# Designing an antibody Fv against odorant-binding protein 28a

The target is general odorant-binding protein 28a from *Drosophila melanogaster*. Its site is a mostly helical surface near the N-terminus, mixing charged and hydrophobic side chains.

Target sequence: FDEKEALAKLMESAESCMPEVGATDADLQEMVKKQPASTYAGKCLRACVMKNIGILDANGKLDTEAGHEKAKQYTGNDPAKLKIALEIGDTCAAITVPDDHCEAAEAYGTCFRGEAKKHGLL

Starting design: VH: QVQLVQSGAEVKKPGASVKVSCKASGYTDTDYYMHWVRQAPGQGLEWMGRIYVKKGLKKYAPRLQDRVTMTRDTSTSTVYMELSSLRSEDTAVYYCARQDVSGPLYWGQGTTVTVSS VL: DVVMTQSPLSLPVTLGQPASISCKSSQSLQDIFDYDNLNWFQQRPGQSPRRLIYEASKRDSGVPDRFSGSGSGTDFTLKISRVEAEDVGVYYCMQDFAYTFTFGQGTRLEIK

Co-folded model of the target and the binder:
Amino acid sequence: FDEKEALAKLMESAESCMPEVGATDADLQEMVKKQPASTYAGKCLRACVMKNIGILDANGKLDTEAGHEKAKQYTGNDPAKLKIALEIGDTCAAITVPDDHCEAAEAYGTCFRGEAKKHGLL
Amino acid sequence: QVQLVQSGAEVKKPGASVKVSCKASGYTDTDYYMHWVRQAPGQGLEWMGRIYVKKGLKKYAPRLQDRVTMTRDTSTSTVYMELSSLRSEDTAVYYCARQDVSGPLYWGQGTTVTVSS
Amino acid sequence: DVVMTQSPLSLPVTLGQPASISCKSSQSLQDIFDYDNLNWFQQRPGQSPRRLIYEASKRDSGVPDRFSGSGSGTDFTLKISRVEAEDVGVYYCMQDFAYTFTFGQGTRLEIK
Repeated sequence: FDEKEALAKLMESAESCMPEVGATDADLQEMVKKQPASTYAGKCLRACVMKNIGILDANGKLDTEAGHEKAKQYTGNDPAKLKIALEIGDTCAAITVPDDHCEAAEAYGTCFRGEAKKHGLL
Repeated sequence: QVQLVQSGAEVKKPGASVKVSCKASGYTDTDYYMHWVRQAPGQGLEWMGRIYVKKGLKKYAPRLQDRVTMTRDTSTSTVYMELSSLRSEDTAVYYCARQDVSGPLYWGQGTTVTVSS
Repeated sequence: DVVMTQSPLSLPVTLGQPASISCKSSQSLQDIFDYDNLNWFQQRPGQSPRRLIYEASKRDSGVPDRFSGSGSGTDFTLKISRVEAEDVGVYYCMQDFAYTFTFGQGTRLEIK
């Protein structure tokens, strides 16, 4: 596992998504800094990225199986980090989200940030 | 080891355009960013922009975005920077710099562009 | 836009003595993995820039261990423990967050 490669793939996806959703550099900065999206275009950026990496399905719902595979990728298979990432993913997959995929992505992001703080990761 | 070889020096008149090439050799793929950085005589380094060679994704410095174009030819491992509407203050050494995701940062030898009437 | 501010801009140093250069960023350079996207470059007269330090504190390949980087977030320092004659040149800090570059103004190191 290589955090630099993971970041590069995330940034590639984000930059490809930005023209599609009308997101700005400020929206990208919010996402990279793990902050709530302040614009609708910023929420759509996150939805587009989540769909591109495969953790958000075509219906705007979190794909638990894909989320588990990404958790392995991003934690470098560190057993302690992986366990926490899987717990957060399973918890957040169970929440109710809006039908709007952009709002759904931000609702999942809010859940992820809240769960990460609960585990002392933020 | 990656080596970057740039095209030769250019002398241009105000209002013209210049196109500088940067050819990568050695182990090369397309999964890297090629940056362009210039340095006017006696001045510091100024970032002009970059292109992600694999996908052609571009970002330019705001001060130059109306005049700069970056392109790539993956078949020849060559990246180009074109600067239009040249002014005397564009006189500088122009460097390409390759940023791999994980690895060293490589620099070209520099290309002197002189803009004079 | 990120602003990078170096001090001092001119640094005369006696051979064999330490040197220290400060770099301040207008905003945090930490990425999503908390790496500091801060680099230090050396440019000798008539040469291309050469990277000395990446990720604030990691020496690039072939860089002597008398060069060290420290700091995080917004405040960074390059130190040369014992200046040698070949260290003459201009030193730049540079941020590369999100694969864009912003350079500091440069610090001219001279032997007095």

All structures and outcomes here are computed predictions, not laboratory measurements. Binder residues are marked VH or VL, and unmarked residues are the target's. Numbering runs sequentially along each chain, not by an antibody scheme.

## Step 1: VH Leu57Phe

Problem: VH Leu57, in CDR-H2, only grazes Glu12, Glu15 and Ser16. Does phenylalanine reduce predicted binding?

Solution: No, it increases it, and the edit is carried forward. The ring rests against all three residues, probably covering this helix face better than leucine. VH Lys54 also takes over a salt bridge to Glu12 from VH Lys55.

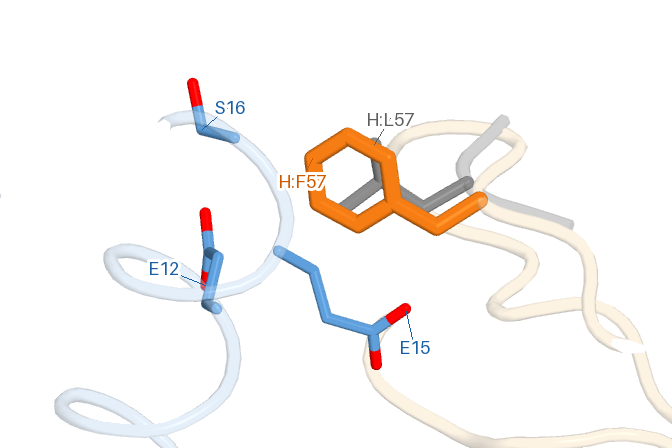
VH Leu57Phe, with the old side chain gray, the new one orange, and target Glu12, Glu15 and Ser16 blue. Only one of the repeated predictions is pictured each time, with dashes for its possible hydrogen bonds; some don't hold up in repeat predictions, and the text doesn't count them.

## Step 2: VL Asp31Lys

Problem: VL Asp31, in CDR-L1, lies against Leu7. If the running best acquires lysine here, which way would predicted binding move?

Solution: Sharply downward, most likely, so aspartate stays. Lysine trades the Leu7 contact for a backbone hydrogen bond with Lys34, and VL Gln27 loses its bond to Lys33. Positive charge may be unwelcome near Lys4, which the aspartate paired with in the starting design.

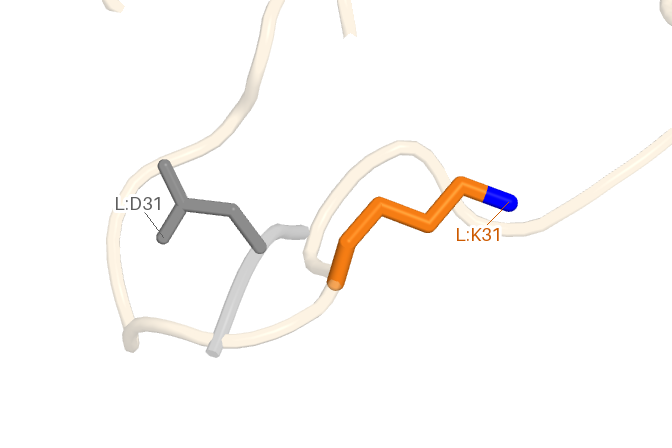
VL Asp31Lys, with the old binder overlaid on the new pose.

## Step 3: VH Tyr52Arg

Problem: VH Tyr52, in CDR-H2, leans on Glu12 and hydrogen-bonds to it. Up, down, or flat: predicted binding with arginine?

Solution: Down, so tyrosine stays. Arginine forms salt bridges with Glu12 and Glu15 and bonds to the Ala8 backbone, but VH Lys54 loses Glu12. An already basic loop may simply be competing for the same acids.

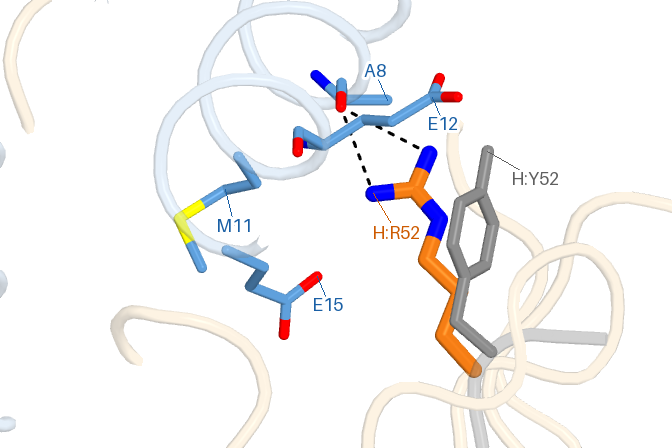
VH Tyr52Arg beside target Ala8, Met11, Glu12 and Glu15.

## Step 4: VH Phe57Asn

Problem: VH Phe57 covers Glu12, Glu15 and Ser16. Would asparagine make the binder better?

Solution: Probably not; it is predicted to be far worse and is dropped. Asparagine offers a hydrogen bond to Glu15, while VH Tyr52 loses its bond to Glu12. A small polar group apparently cannot replace the ring's broad packing.

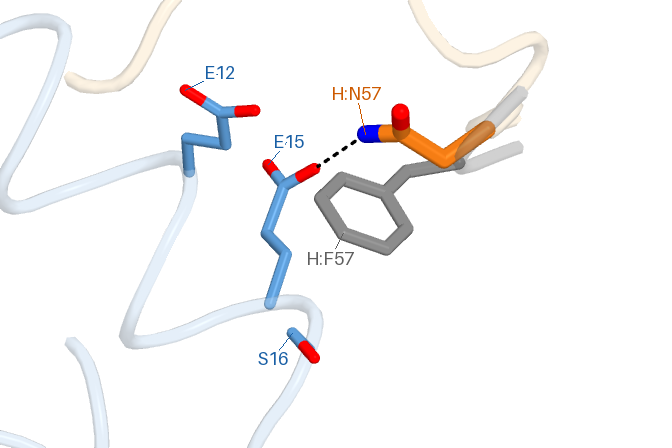
VH Phe57Asn beside target Glu12, Glu15 and Ser16.

## Step 5: VH Lys55Asn

Problem: VH Lys55, in CDR-H2, rests against Glu12. Does asparagine reduce predicted binding?

Solution: Yes, it reduces it, so lysine stays. Asparagine scarcely reaches Glu12, and VH Tyr52 and VH Lys54 lose contacts there too. Lysine's length and charge probably help hold the loop against this glutamate.

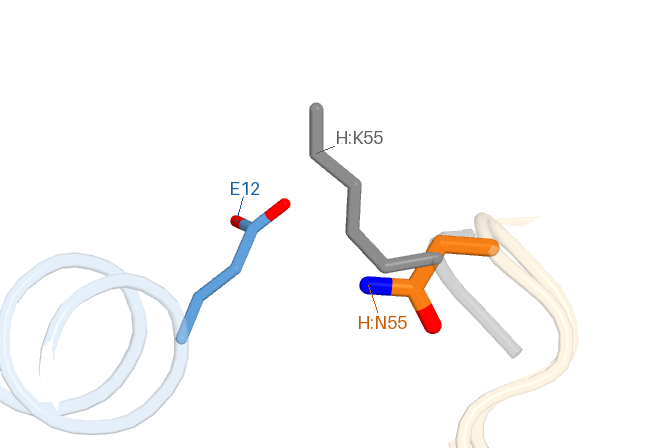
VH Lys55Asn beside target Glu12.

## Step 6: VL Phe33Tyr + VL Phe97Tyr

Problem: VL Phe33 (CDR-L1) contacts Phe1, Glu3, Ala6 and Leu7, while VL Phe97 (CDR-L3) contacts Gln29, Val32 and Lys33. Supposing both become tyrosine, where would predicted binding go?

Solution: Downward, most likely, and neither edit is kept. VL Tyr33 leaves Ala6 and Leu7 for Tyr74, bonding to its backbone. VL Tyr97 exchanges its packing for a hydrogen bond to the Val32 backbone. The hydroxyls may draw the rings off hydrophobic surfaces, though neither edit can be blamed alone.

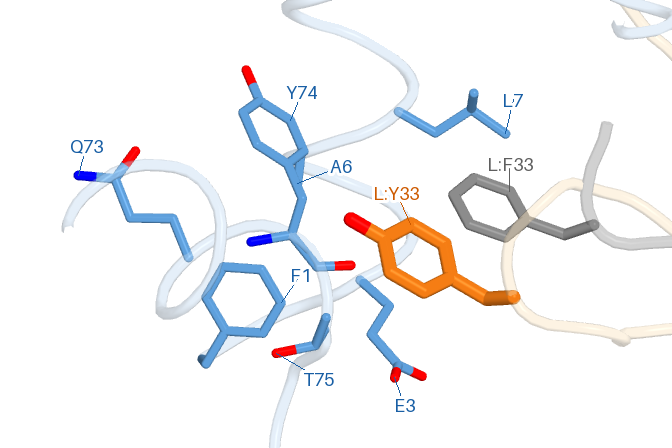
VL Phe33Tyr among target residues including Phe1, Glu3, Ala6, Leu7 and Tyr74.

## Step 7: VH Phe57Arg

Problem: VH Phe57 still lies across Glu12, Glu15 and Ser16. Up, down, or flat: predicted binding with arginine?

Solution: Far down, so phenylalanine stays. Arginine forms a salt bridge with Glu12 and touches Glu15 and Ser16, but VH Tyr52 loses its hydrogen bond. Despite the surrounding acids, this position seems to prefer a nonpolar ring to a complementary charge.

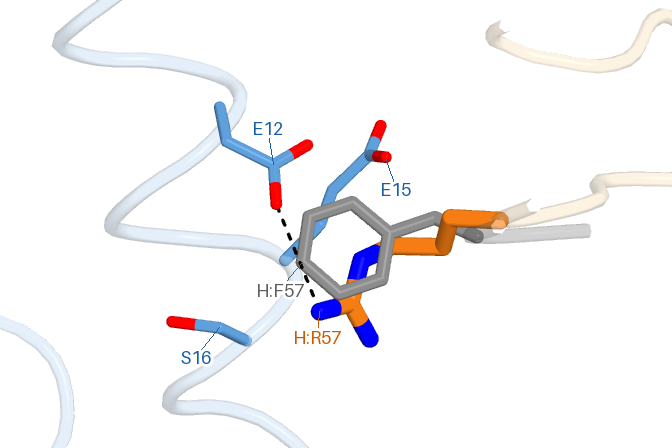
VH Phe57Arg beside target Glu12, Glu15 and Ser16.

## Step 8: VH Asp31Arg

Problem: VH Asp31, in CDR-H1, sits near the like charges of Glu5 and Glu12. Would arginine make the binder better?

Solution: Probably, yes, though the predicted gain is slight. The edit joins the running best. Arginine forms a salt bridge with Glu5, presumably turning repulsion into attraction.

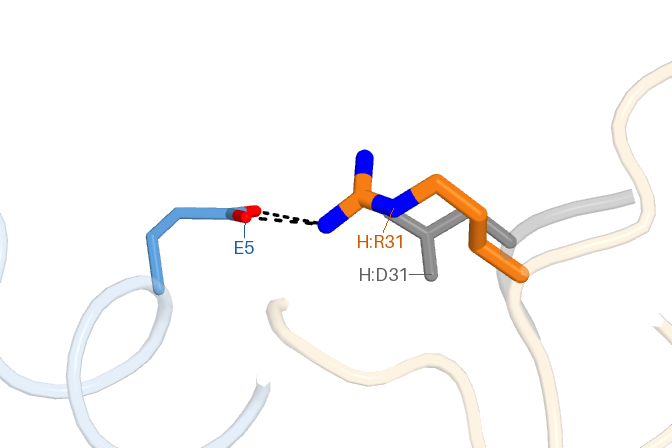
VH Asp31Arg beside target Glu5.

## Step 9: VH Val101Tyr

Problem: VH Val101, in CDR-H3, touches Glu5 and Ala8. Does tyrosine reduce predicted binding?

Solution: No, it holds about level, and without a gain valine stays. Tyrosine also reaches Lys4, and hydrogen bonds appear from VH Tyr33 to Glu15 and from VL Tyr99 to the Ala8 backbone. The contacts do not explain why no benefit follows.

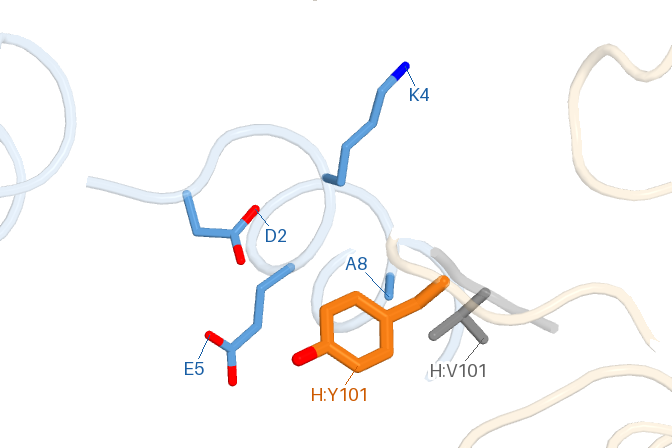
VH Val101Tyr beside target Asp2, Lys4, Glu5 and Ala8.

## Step 10: VL Phe33Leu + VL Tyr99Ile

Problem: VL Phe33 nestles among Phe1, Glu3, Ala6 and Leu7, and VL Tyr99 (CDR-L3) lies on Met11. If the running best takes leucine and isoleucine, respectively, which way would predicted binding move?

Solution: Steeply downward, most likely, so both rings stay. The binder's placement becomes too uncertain to read new contacts. One or both aromatics may anchor VL, but the paired edits cannot show which.

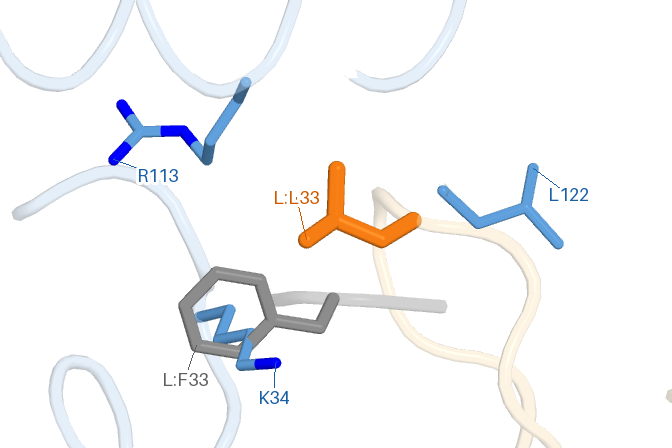
VL Phe33Leu, with the old binder overlaid on the new pose and target Lys34, Arg113 and Leu122 drawn.

## Step 11: VL Gln27Met

Problem: VL Gln27, in CDR-L1, hydrogen-bonds to Lys33. Up, down, or flat: predicted binding with methionine?

Solution: Flat, and glutamine stays. Methionine merely brushes Lys33, while VH Ser102 settles against Glu5 and VL Glu55 against Lys4. The hydrogen bond may be worth little, or the new packing may offset its loss.

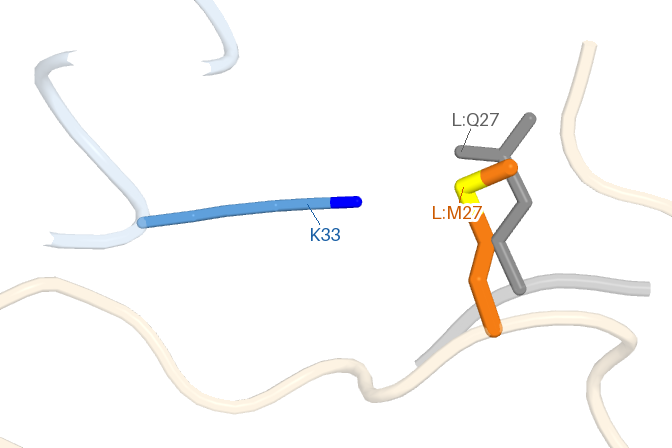
VL Gln27Met beside target Lys33.

## Step 12: VH Asp29Ser

Problem: VH Asp29, in CDR-H1, makes no lasting contact with the target. Would serine make the binder better?

Solution: Probably not; the prediction looks unchanged, and aspartate stays. Serine does not engage the target either, which likely explains the level result despite some shifted contacts elsewhere.

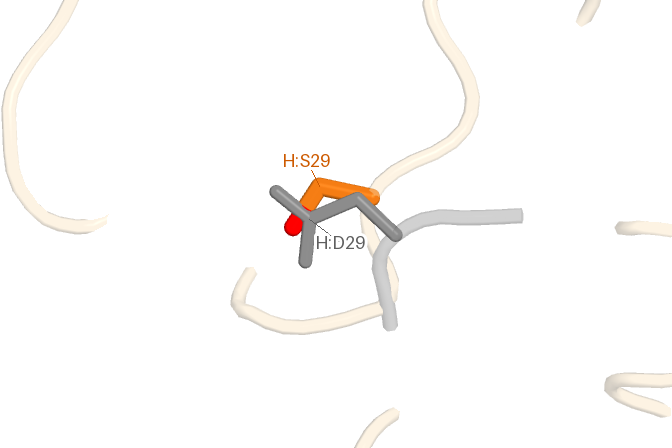
VH Asp29Ser, with no target residue near enough to draw.

## Step 13: VL Phe97Leu + VL Ala98Ile

Problem: In CDR-L3, VL Phe97 meets Gln29, Val32 and Lys33, while VL Ala98 just skims Met11. Does changing them to leucine and isoleucine reduce predicted binding?

Solution: No, it increases it, and both edits are carried forward. VL Leu97 keeps Val32 and Lys33, while VL Ile98 fits against Asp25, Leu28 and Gln29. The pair probably spreads its nonpolar bulk better over this helix, though neither edit is tested alone.

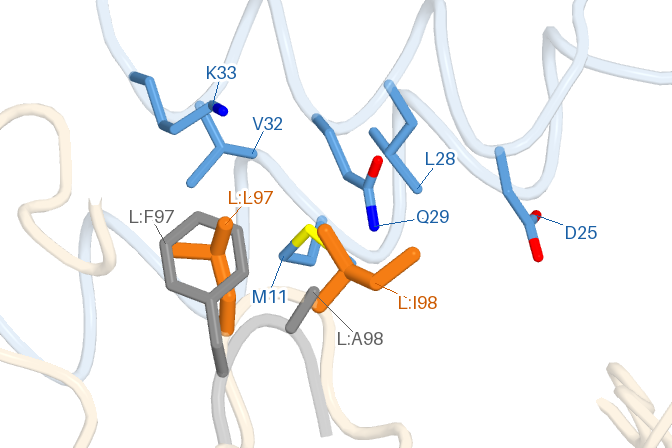
VL Phe97Leu + VL Ala98Ile beside target Met11, Asp25, Leu28, Gln29, Val32 and Lys33.

## Step 14: VH Lys58Ile + VL Ile98Val

Problem: VH Lys58, in CDR-H2, has no consistent target partner, and VL Ile98 contacts Asp25, Leu28 and Gln29. With isoleucine and valine in their places, where would predicted binding move?

Solution: Probably nowhere, and neither edit is kept. VH Ile58 finds no stable partner either. VL Val98 touches Met11, Leu28, Gln29 and Val32, suggesting that a smaller branched side chain also suits this patch.

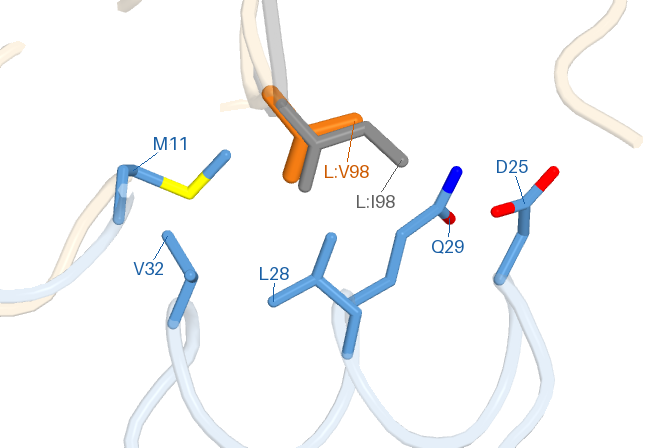
VL Ile98Val beside target Met11, Asp25, Leu28, Gln29 and Val32.

## The resulting design

The overall best comes from step 13 and carries VH Asp31Arg + VH Leu57Phe + VL Phe97Leu + VL Ala98Ile. It is predicted to bind far better than the start, with a confidently modelled interface.

Final design: VH: QVQLVQSGAEVKKPGASVKVSCKASGYTDTRYYMHWVRQAPGQGLEWMGRIYVKKGFKKYAPRLQDRVTMTRDTSTSTVYMELSSLRSEDTAVYYCARQDVSGPLYWGQGTTVTVSS VL: DVVMTQSPLSLPVTLGQPASISCKSSQSLQDIFDYDNLNWFQQRPGQSPRRLIYEASKRDSGVPDRFSGSGSGTDFTLKISRVEAEDVGVYYCMQDLIYTFTFGQGTRLEIK

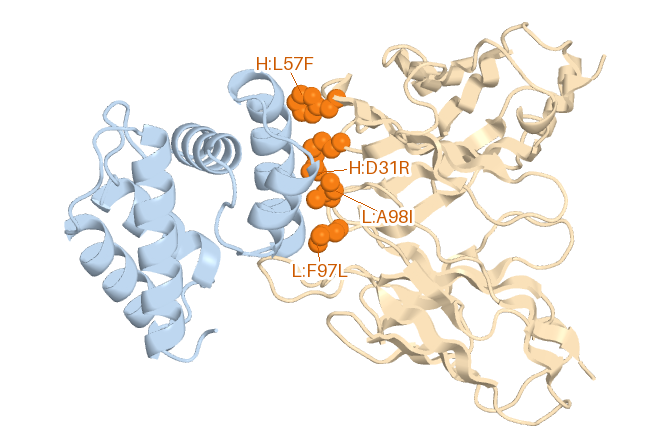
The final complex, with the target pale blue, the binder pale orange and the changed side chains as orange spheres.

## What this target wants

On VH, the predictions favor phenylalanine at 57 across Glu12, Glu15 and Ser16, with tyrosine at 52 and lysine at 55 against Glu12. Arginine at VH 31, facing Glu5, adds a little.

On VL, they favor aliphatic side chains at 97 and 98 together, over Leu28 and Val32. They also favor keeping VL Asp31 and, judging from paired edits, VL Phe33 against the N-terminus and VL Tyr99 on Met11.

The predictions argue against asparagine or arginine at VH 57, shortening VH Lys55 to asparagine, and adding hydroxyls at both VL 33 and VL 97. Although the site is rich in acids, added positive charge also fares poorly at VH 52 and VL 31, so each new charge should be weighed against the contacts it displaces.